# A minibinder for the J domain of DnaJ

The binder covers a largely helical, positively charged surface on the J domain of the chaperone protein DnaJ from Buchnera aphidicola subsp. Cinara cedri. Lysines and arginines dominate this patch, alongside a leucine, an isoleucine, a histidine and an aspartate.

Target sequence: DYYTTLNISNTASQLDIKRAYKKLAIKYHPDRNQGNKTAEEKFKKIKQAYEILSDTKKRNLYDQYG

Starting minibinder, 94 residues: PSPELVSEVVAELNQLSLRLARRILEDAMKSEDNVLSFIDILEADFPNSPAVKEFIRQLKAAGSFEEKRRLIEELYEANKRVVRALRAASGGSQ

Folding the sequences together gives this model.
């Protein structure tokens, strides 16, 4: 689930979501992890989670229909 | 922050990559929320750097975003000086 992907609570604030995303995006950034398929997959999943959770309308739909 | 502190923190950030360090610094100067994210990154990636720990202490001690931004801007300007120096050395050695 997207909350687990970002290592945050499902009650996290929008600020908490942003902070968690930025930290993980730097950790798994392609510049730091060239050729690492596992890091590449994590980077993609982190971006997907943020796309949904950072938009309150998308987040509400996700929380409702999952 | 002393010139020595600035130099040491920039050296740590540049280990991530010169491009990524620049983007992190540019982002950090945009808002106080981004300063919080910058501190998160510094703590996660440089947990054992005394220079980074001291810089974080100074950021947290600063009373306003404007003061925090000025501190981060010193890192950004130092990053630019490193880039210029590397370009000059490469052009001179080639």
């Amino acid at each position: 689930d997207y909350y687990t992907t970002l290592n945050i609570s499902n009650t996290a604030s929008q600020l908490d979501i942003k902070r968690a995303y930025k930290k993980l995006a730097i950790k798994y950034h392609p510049d730091r992890n060239q050729g690492n398929k596992t890091a590449e997959e994590k980077f993609k999943k982190i971006k997907q989670a943020y796309e949904i959770l950072s938009d309150t309308k998308k987040r509400n739909l996700y929380d409702q229909y999952g | 922050p002393s010139p020595e502190l600035v130099s040491e923190v920039v050296a740590e950030l540049n280990q991530l990559s010169l491009r990524l360090a620049r983007r992190i610094l540019e982002d950090a100067m945009k808002s106080e929320d981004n300063v919080l994210s910058f501190i998160d990154i510094l703590e996660a990636d440089f947990p054992n750097s005394p220079a980074v720990k001291e810089f974080i202490r100074q950021l947290k001690a600063a009373g306003s975003f404007e003061e925090k931004r000025r501190l981060i801007e010193e890192l950004y300007e130092a990053n630019k000086r490193v880039v210029r120096a590397l370009r000059a050395a490469s052009g001179g050695s080639q």

All structures here are predicted, and all outcomes are computed from their interfaces rather than measured. Each step mutates the best design so far and is compared with it.

## Helix 1 and the approach to helix 3

What does L16A do in binder helix 1? The modelled interface deteriorates sharply. Binder Leu16 rests against target Arg32, and with alanine there the binder cannot be placed reliably. A methyl group is probably too short to reach the hydrocarbon stem of that arginine.

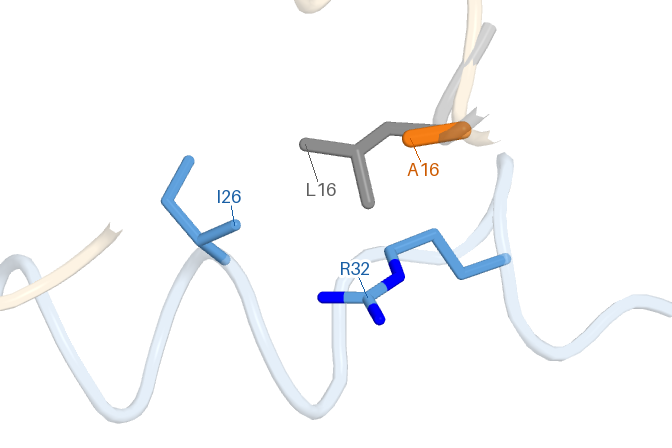
L16A is overlaid on the earlier pose near target Ile26 and Arg32, with the old side chain gray, the new one orange and target residues blue. These views use one predicted model apiece and draw its polar contacts as dashes; the text counts only contacts that most of the models share.

How does L16Y fare together with N34K in helix 3? The pair brings a large predicted loss. Beforehand, Leu16 meets target Arg32 and binder Asn34 hydrogen-bonds to target Lys22; afterwards, no dependable arrangement emerges. Tyrosine may be too bulky, or lysine may be repelled by the basic surface, but the two effects cannot be separated.

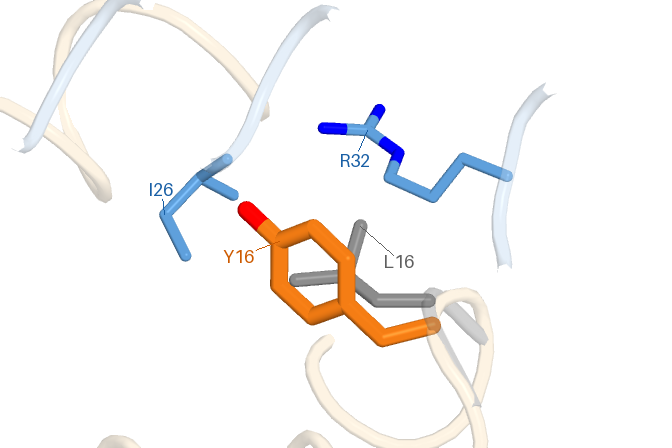
L16Y is superimposed on the earlier pose beside target Ile26 and Arg32.

What about S31D, in the loop before helix 3? The modelled interaction gets stronger, and the mutation is kept. Binder Ser31 has no consistent partner, whereas the aspartate grazes target Lys18. Opposite charges attract at a distance, which may explain a gain from so light a contact.

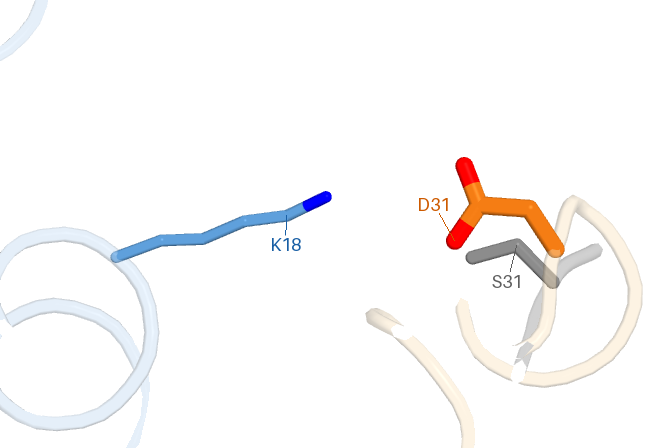
S31D is shown with target Lys18.

## Along helix 3

What happens with D40M and I41Q together? The variant is a much poorer predicted binder. Binder Asp40 forms a salt bridge with target Arg19, and binder Ile41 lies against target Ile26. One mutation removes a charge and the other makes a hydrophobic side chain polar, so either could explain why the variant has no trustworthy placement.

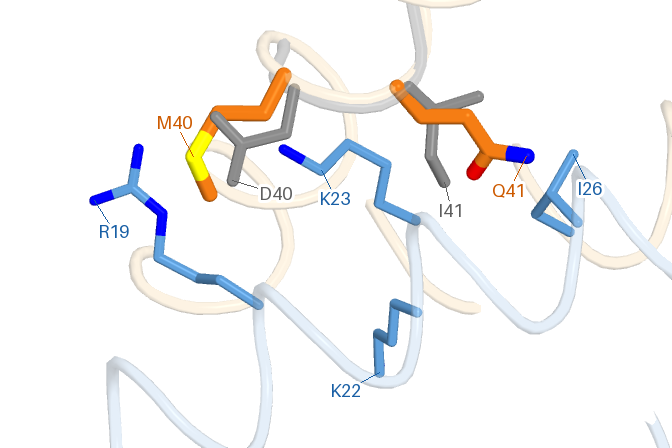
D40M and I41Q are overlaid on the earlier pose with target Arg19, Lys22, Lys23 and Ile26.

How does the same helix respond to S37A? The modelled interface improves, and alanine is carried forward. The serine touches target Lys22, while alanine nestles against both Lys22 and Arg19. Binder Asp40 also gains packing with target Arg19, and binder Ile41 with target Lys22, although binder Asn34 loses a hydrogen bond it has by now made to target Lys18. Dropping the hydroxyl plausibly lets the helix settle against the nonpolar stems of these basic residues.

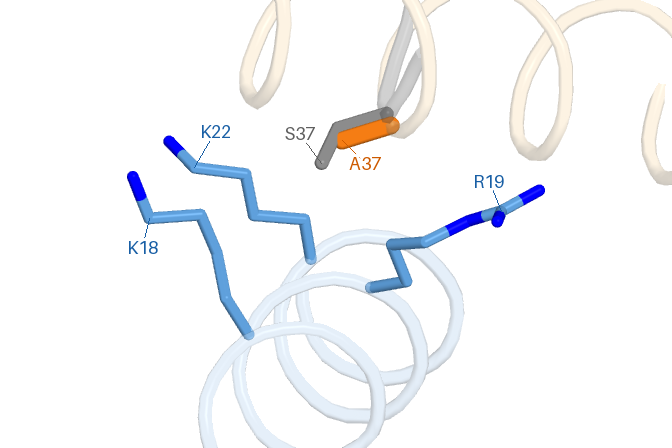
S37A appears with target Lys18, Arg19 and Lys22.

And L36R, one position earlier? The modelled interaction gets far weaker. Binder Leu36 lies along target Arg19, and the variant cannot be positioned with confidence. Replacing a hydrophobic contact with a like charge is the likely cause.

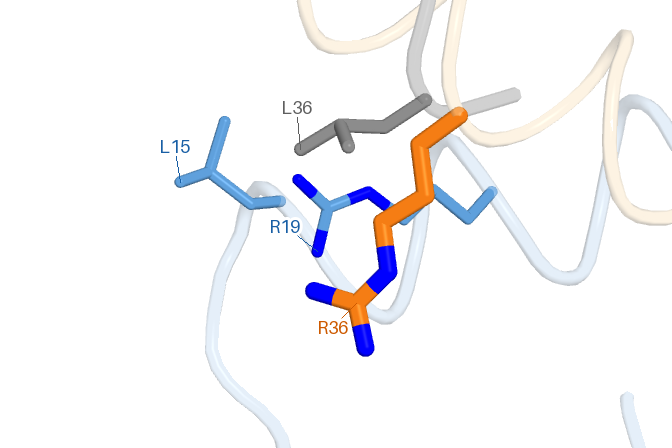
L36R is shown with target Leu15 and Arg19.

## Around target His29 and Arg32, and beyond the rim

What comes of R23M in helix 2, paired with L86A in helix 5? The result is a predicted gain, and both mutations stay. Binder residue 23 only brushes target His29, before and after, and residue 86 has no lasting target contact. Elsewhere, binder Asn34 regains its hydrogen bond to target Lys18, while Asp40 loses its packing with target Arg19 but keeps the salt bridge. Shedding a positive charge near a basic target could help, though neither mutation can be credited alone.

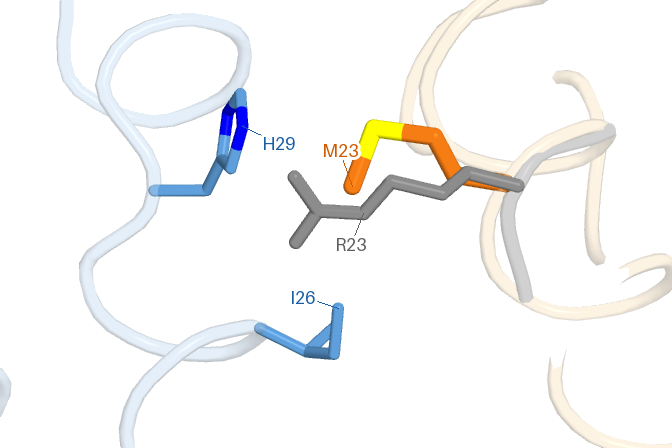
R23M is drawn beside target Ile26 and His29.

What does N48G do in the loop after helix 3? The prediction is essentially unchanged, so binder Asn48 stays. Neither asparagine nor glycine engages the target steadily from this position.

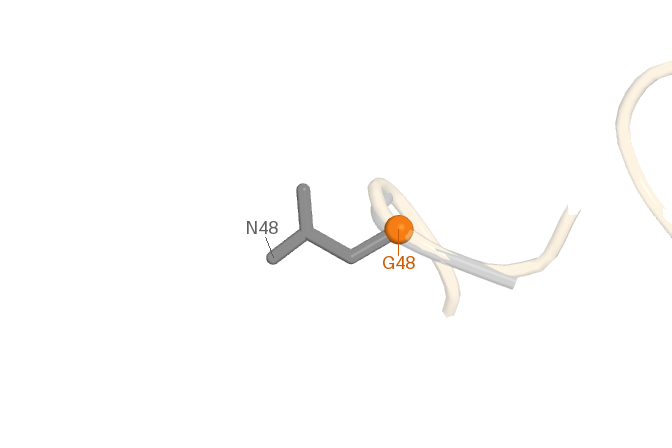
N48G is shown with no target residue near enough to draw.

How about D45N in helix 3 with Q58E in helix 4? The modelled interface is about as good as before, and neither mutation is kept. The salt bridge from binder Asp45 to target Arg32 becomes a hydrogen bond, residue 58 remains off the interface, and binder Asp33 picks up contact with target Lys18. The new contacts may offset the lost charge pairing.

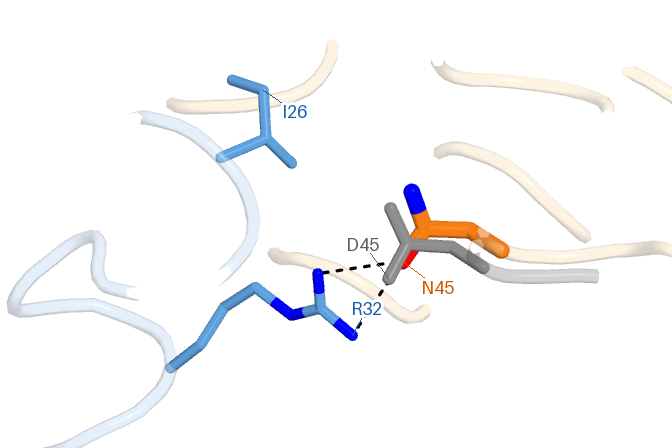
D45N appears with target Ile26 and Arg32.

What is the effect of L16V? It gives a poorer predicted binder and is set aside. Like leucine, valine reaches target Arg32, and the loss is milder than with alanine. Being shorter and branched near the backbone, valine may cover the arginine less well or suit the helix less.

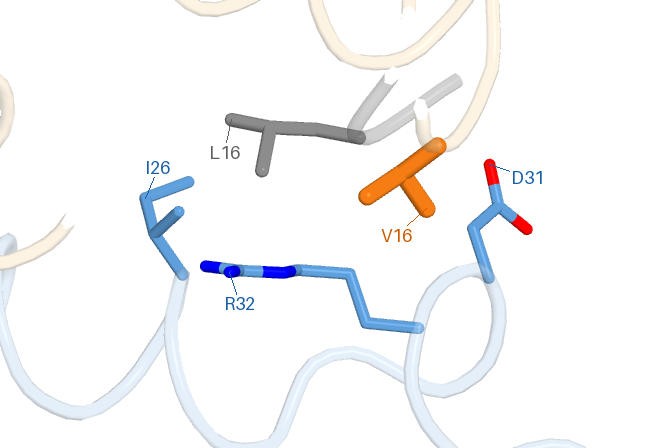
L16V is shown with target Ile26, Asp31 and Arg32.

What does Q58E do alone? Predicted binding holds level, and binder Gln58 remains. Neither side chain has a regular target partner, so the added negative charge is presumably too remote to matter.

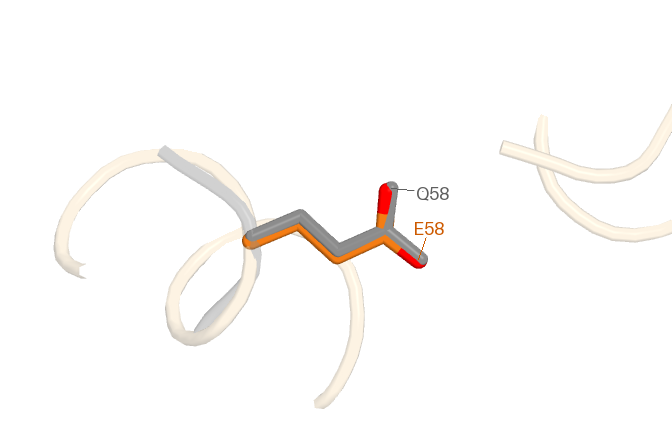
Q58E is drawn with no target residue in range.

And D45N alone? There is no clear predicted gain or loss, and binder Asp45 is retained. Its salt bridge to target Arg32 again gives way to a hydrogen bond, suggesting that a neutral polar partner serves about as well as a charged one here.

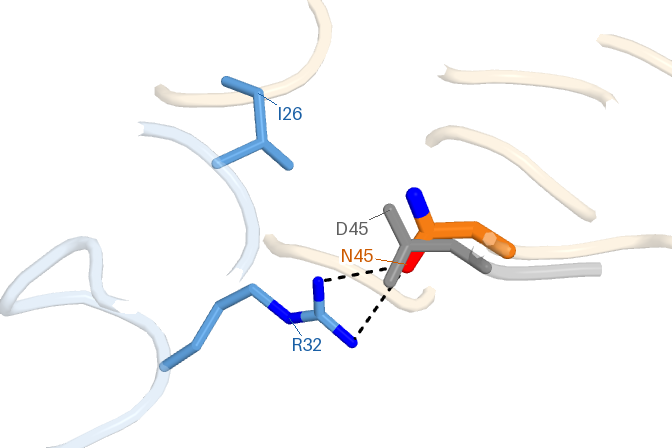
The single mutation D45N is shown near target Ile26 and Arg32.

## Across the face, from target Leu15 to Arg32

How do M23T and D40Y fare together? The modelled interface deteriorates greatly. Binder Met23 only skims target His29, while Asp40 pairs with target Arg19; the variant has no reliable bound arrangement. Both steps that replace Asp40 end this way, which hints that the salt bridge matters, but each includes another mutation.

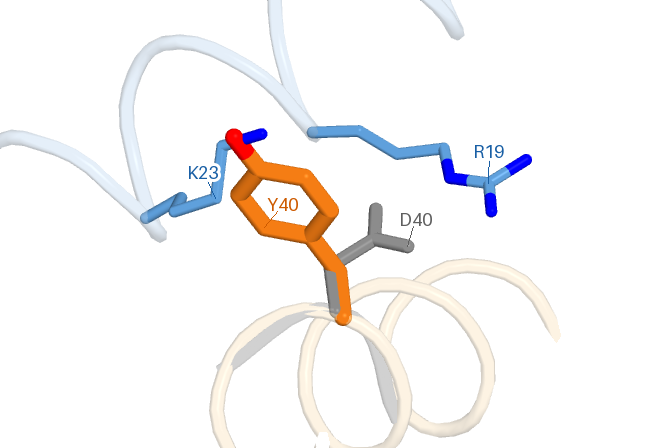
D40Y is overlaid on the earlier pose with target Arg19 and Lys23.

What follows from L36D? A large predicted loss. Where binder Leu36 sits against target Arg19, aspartate scarcely reaches it, despite the complementary charge. Since arginine also fares badly here, the position seems to need hydrophobic packing more than a charge of either sign.

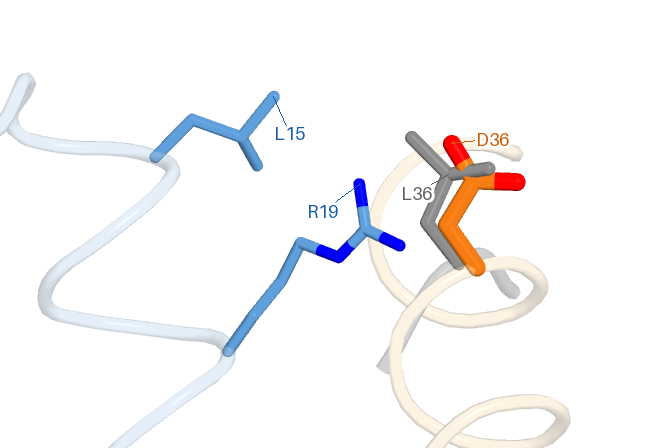
L36D appears beside target Leu15 and Arg19.

What do R19K and L20P do to helix 2? The modelled interaction gets much weaker. The binder's Arg19 forms a salt bridge with the target's Asp31, and binder Leu20 fits against target Ile26, His29 and Arg32. With both replaced, the binder's placement becomes uncertain. Proline could disrupt the helix and its packing, and lysine could pair less well with the aspartate, but their shares are unknown.

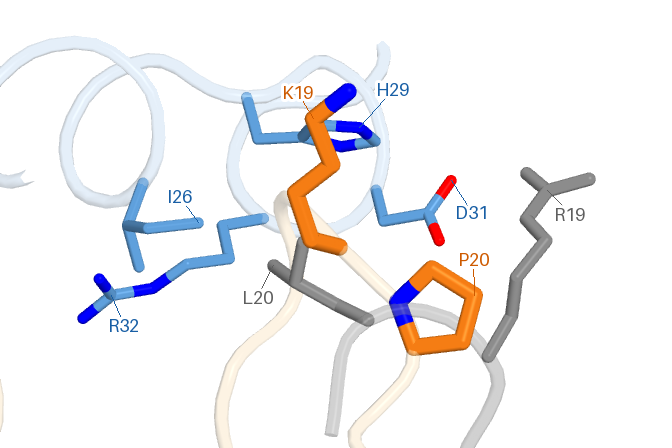
R19K and L20P are superimposed on the earlier pose with target Ile26, His29, Asp31 and Arg32.

How does D33F play out in helix 3? It makes a far poorer predicted binder. Binder Asp33 touches target Leu15, and phenylalanine extends that reach to target Lys18 and Arg19. However, binder Leu36 and Ala37 lose their packing with target Arg19, as does Ile41 with target Lys22. The ring may prop the helix away from the surface, and it also removes a charge suited to this basic patch.

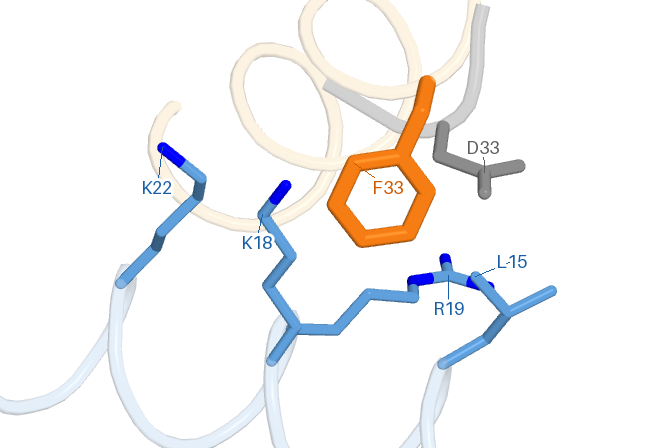
D33F is shown with target Leu15, Lys18, Arg19 and Lys22.

What happens with L16W? The predicted loss is large. Tryptophan keeps leucine's contact with target Arg32, but binder Ser17 no longer presses against target Asp31, nor binder Leu20 against target Ile26. The bulky ring appears to displace its neighbours. With smaller replacements also faring worse, leucine seems the best fit among those tried.

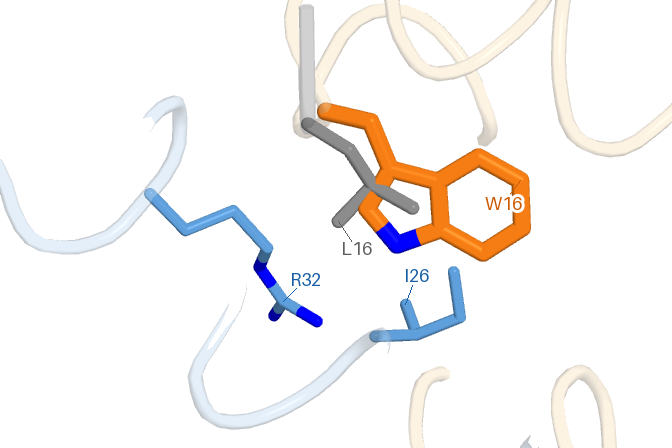
L16W is drawn with target Ile26 and Arg32.

## The whole interface

The best design overall carries R23M, S31D, S37A and L86A, and is a far better predicted binder than the start.

Final sequence: PSPELVSEVVAELNQLSLRLARMILEDAMKDEDNVLAFIDILEADFPNSPAVKEFIRQLKAAGSFEEKRRLIEELYEANKRVVRAARAASGGSQ

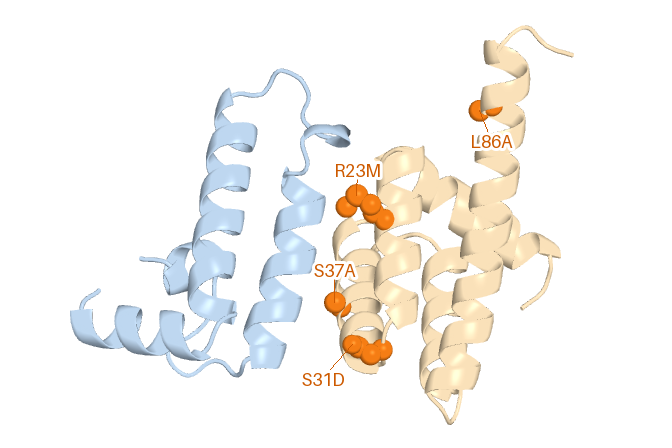
The final complex shows the target in pale blue, the binder in pale orange and the side chains that differ from the start as orange spheres.

The predictions favor closely fitted aliphatic side chains against this charged surface. Binder Leu16 covers target Arg32, Leu36 lies along target Arg19, and the small Ala37 sits against target Arg19 and Lys22. Binder Leu20, Ile24 and Ile41 gather around target Ile26, although none is tested alone.

Polar partners surround this packing. Binder Asp27 pairs with target Lys22, Asp40 with target Arg19 and Asn34 with target Lys18, while binder Ser17 and Arg19 hold target Asp31. Aspartate is favored over serine at binder position 31, and either aspartate or asparagine serves at 45.

The predictions argue against a charge at binder position 36, a smaller or bulkier residue at 16 and phenylalanine at 33. With less certainty, since the evidence comes from paired mutations, they also discourage losing the acid at 40 or placing proline at 20.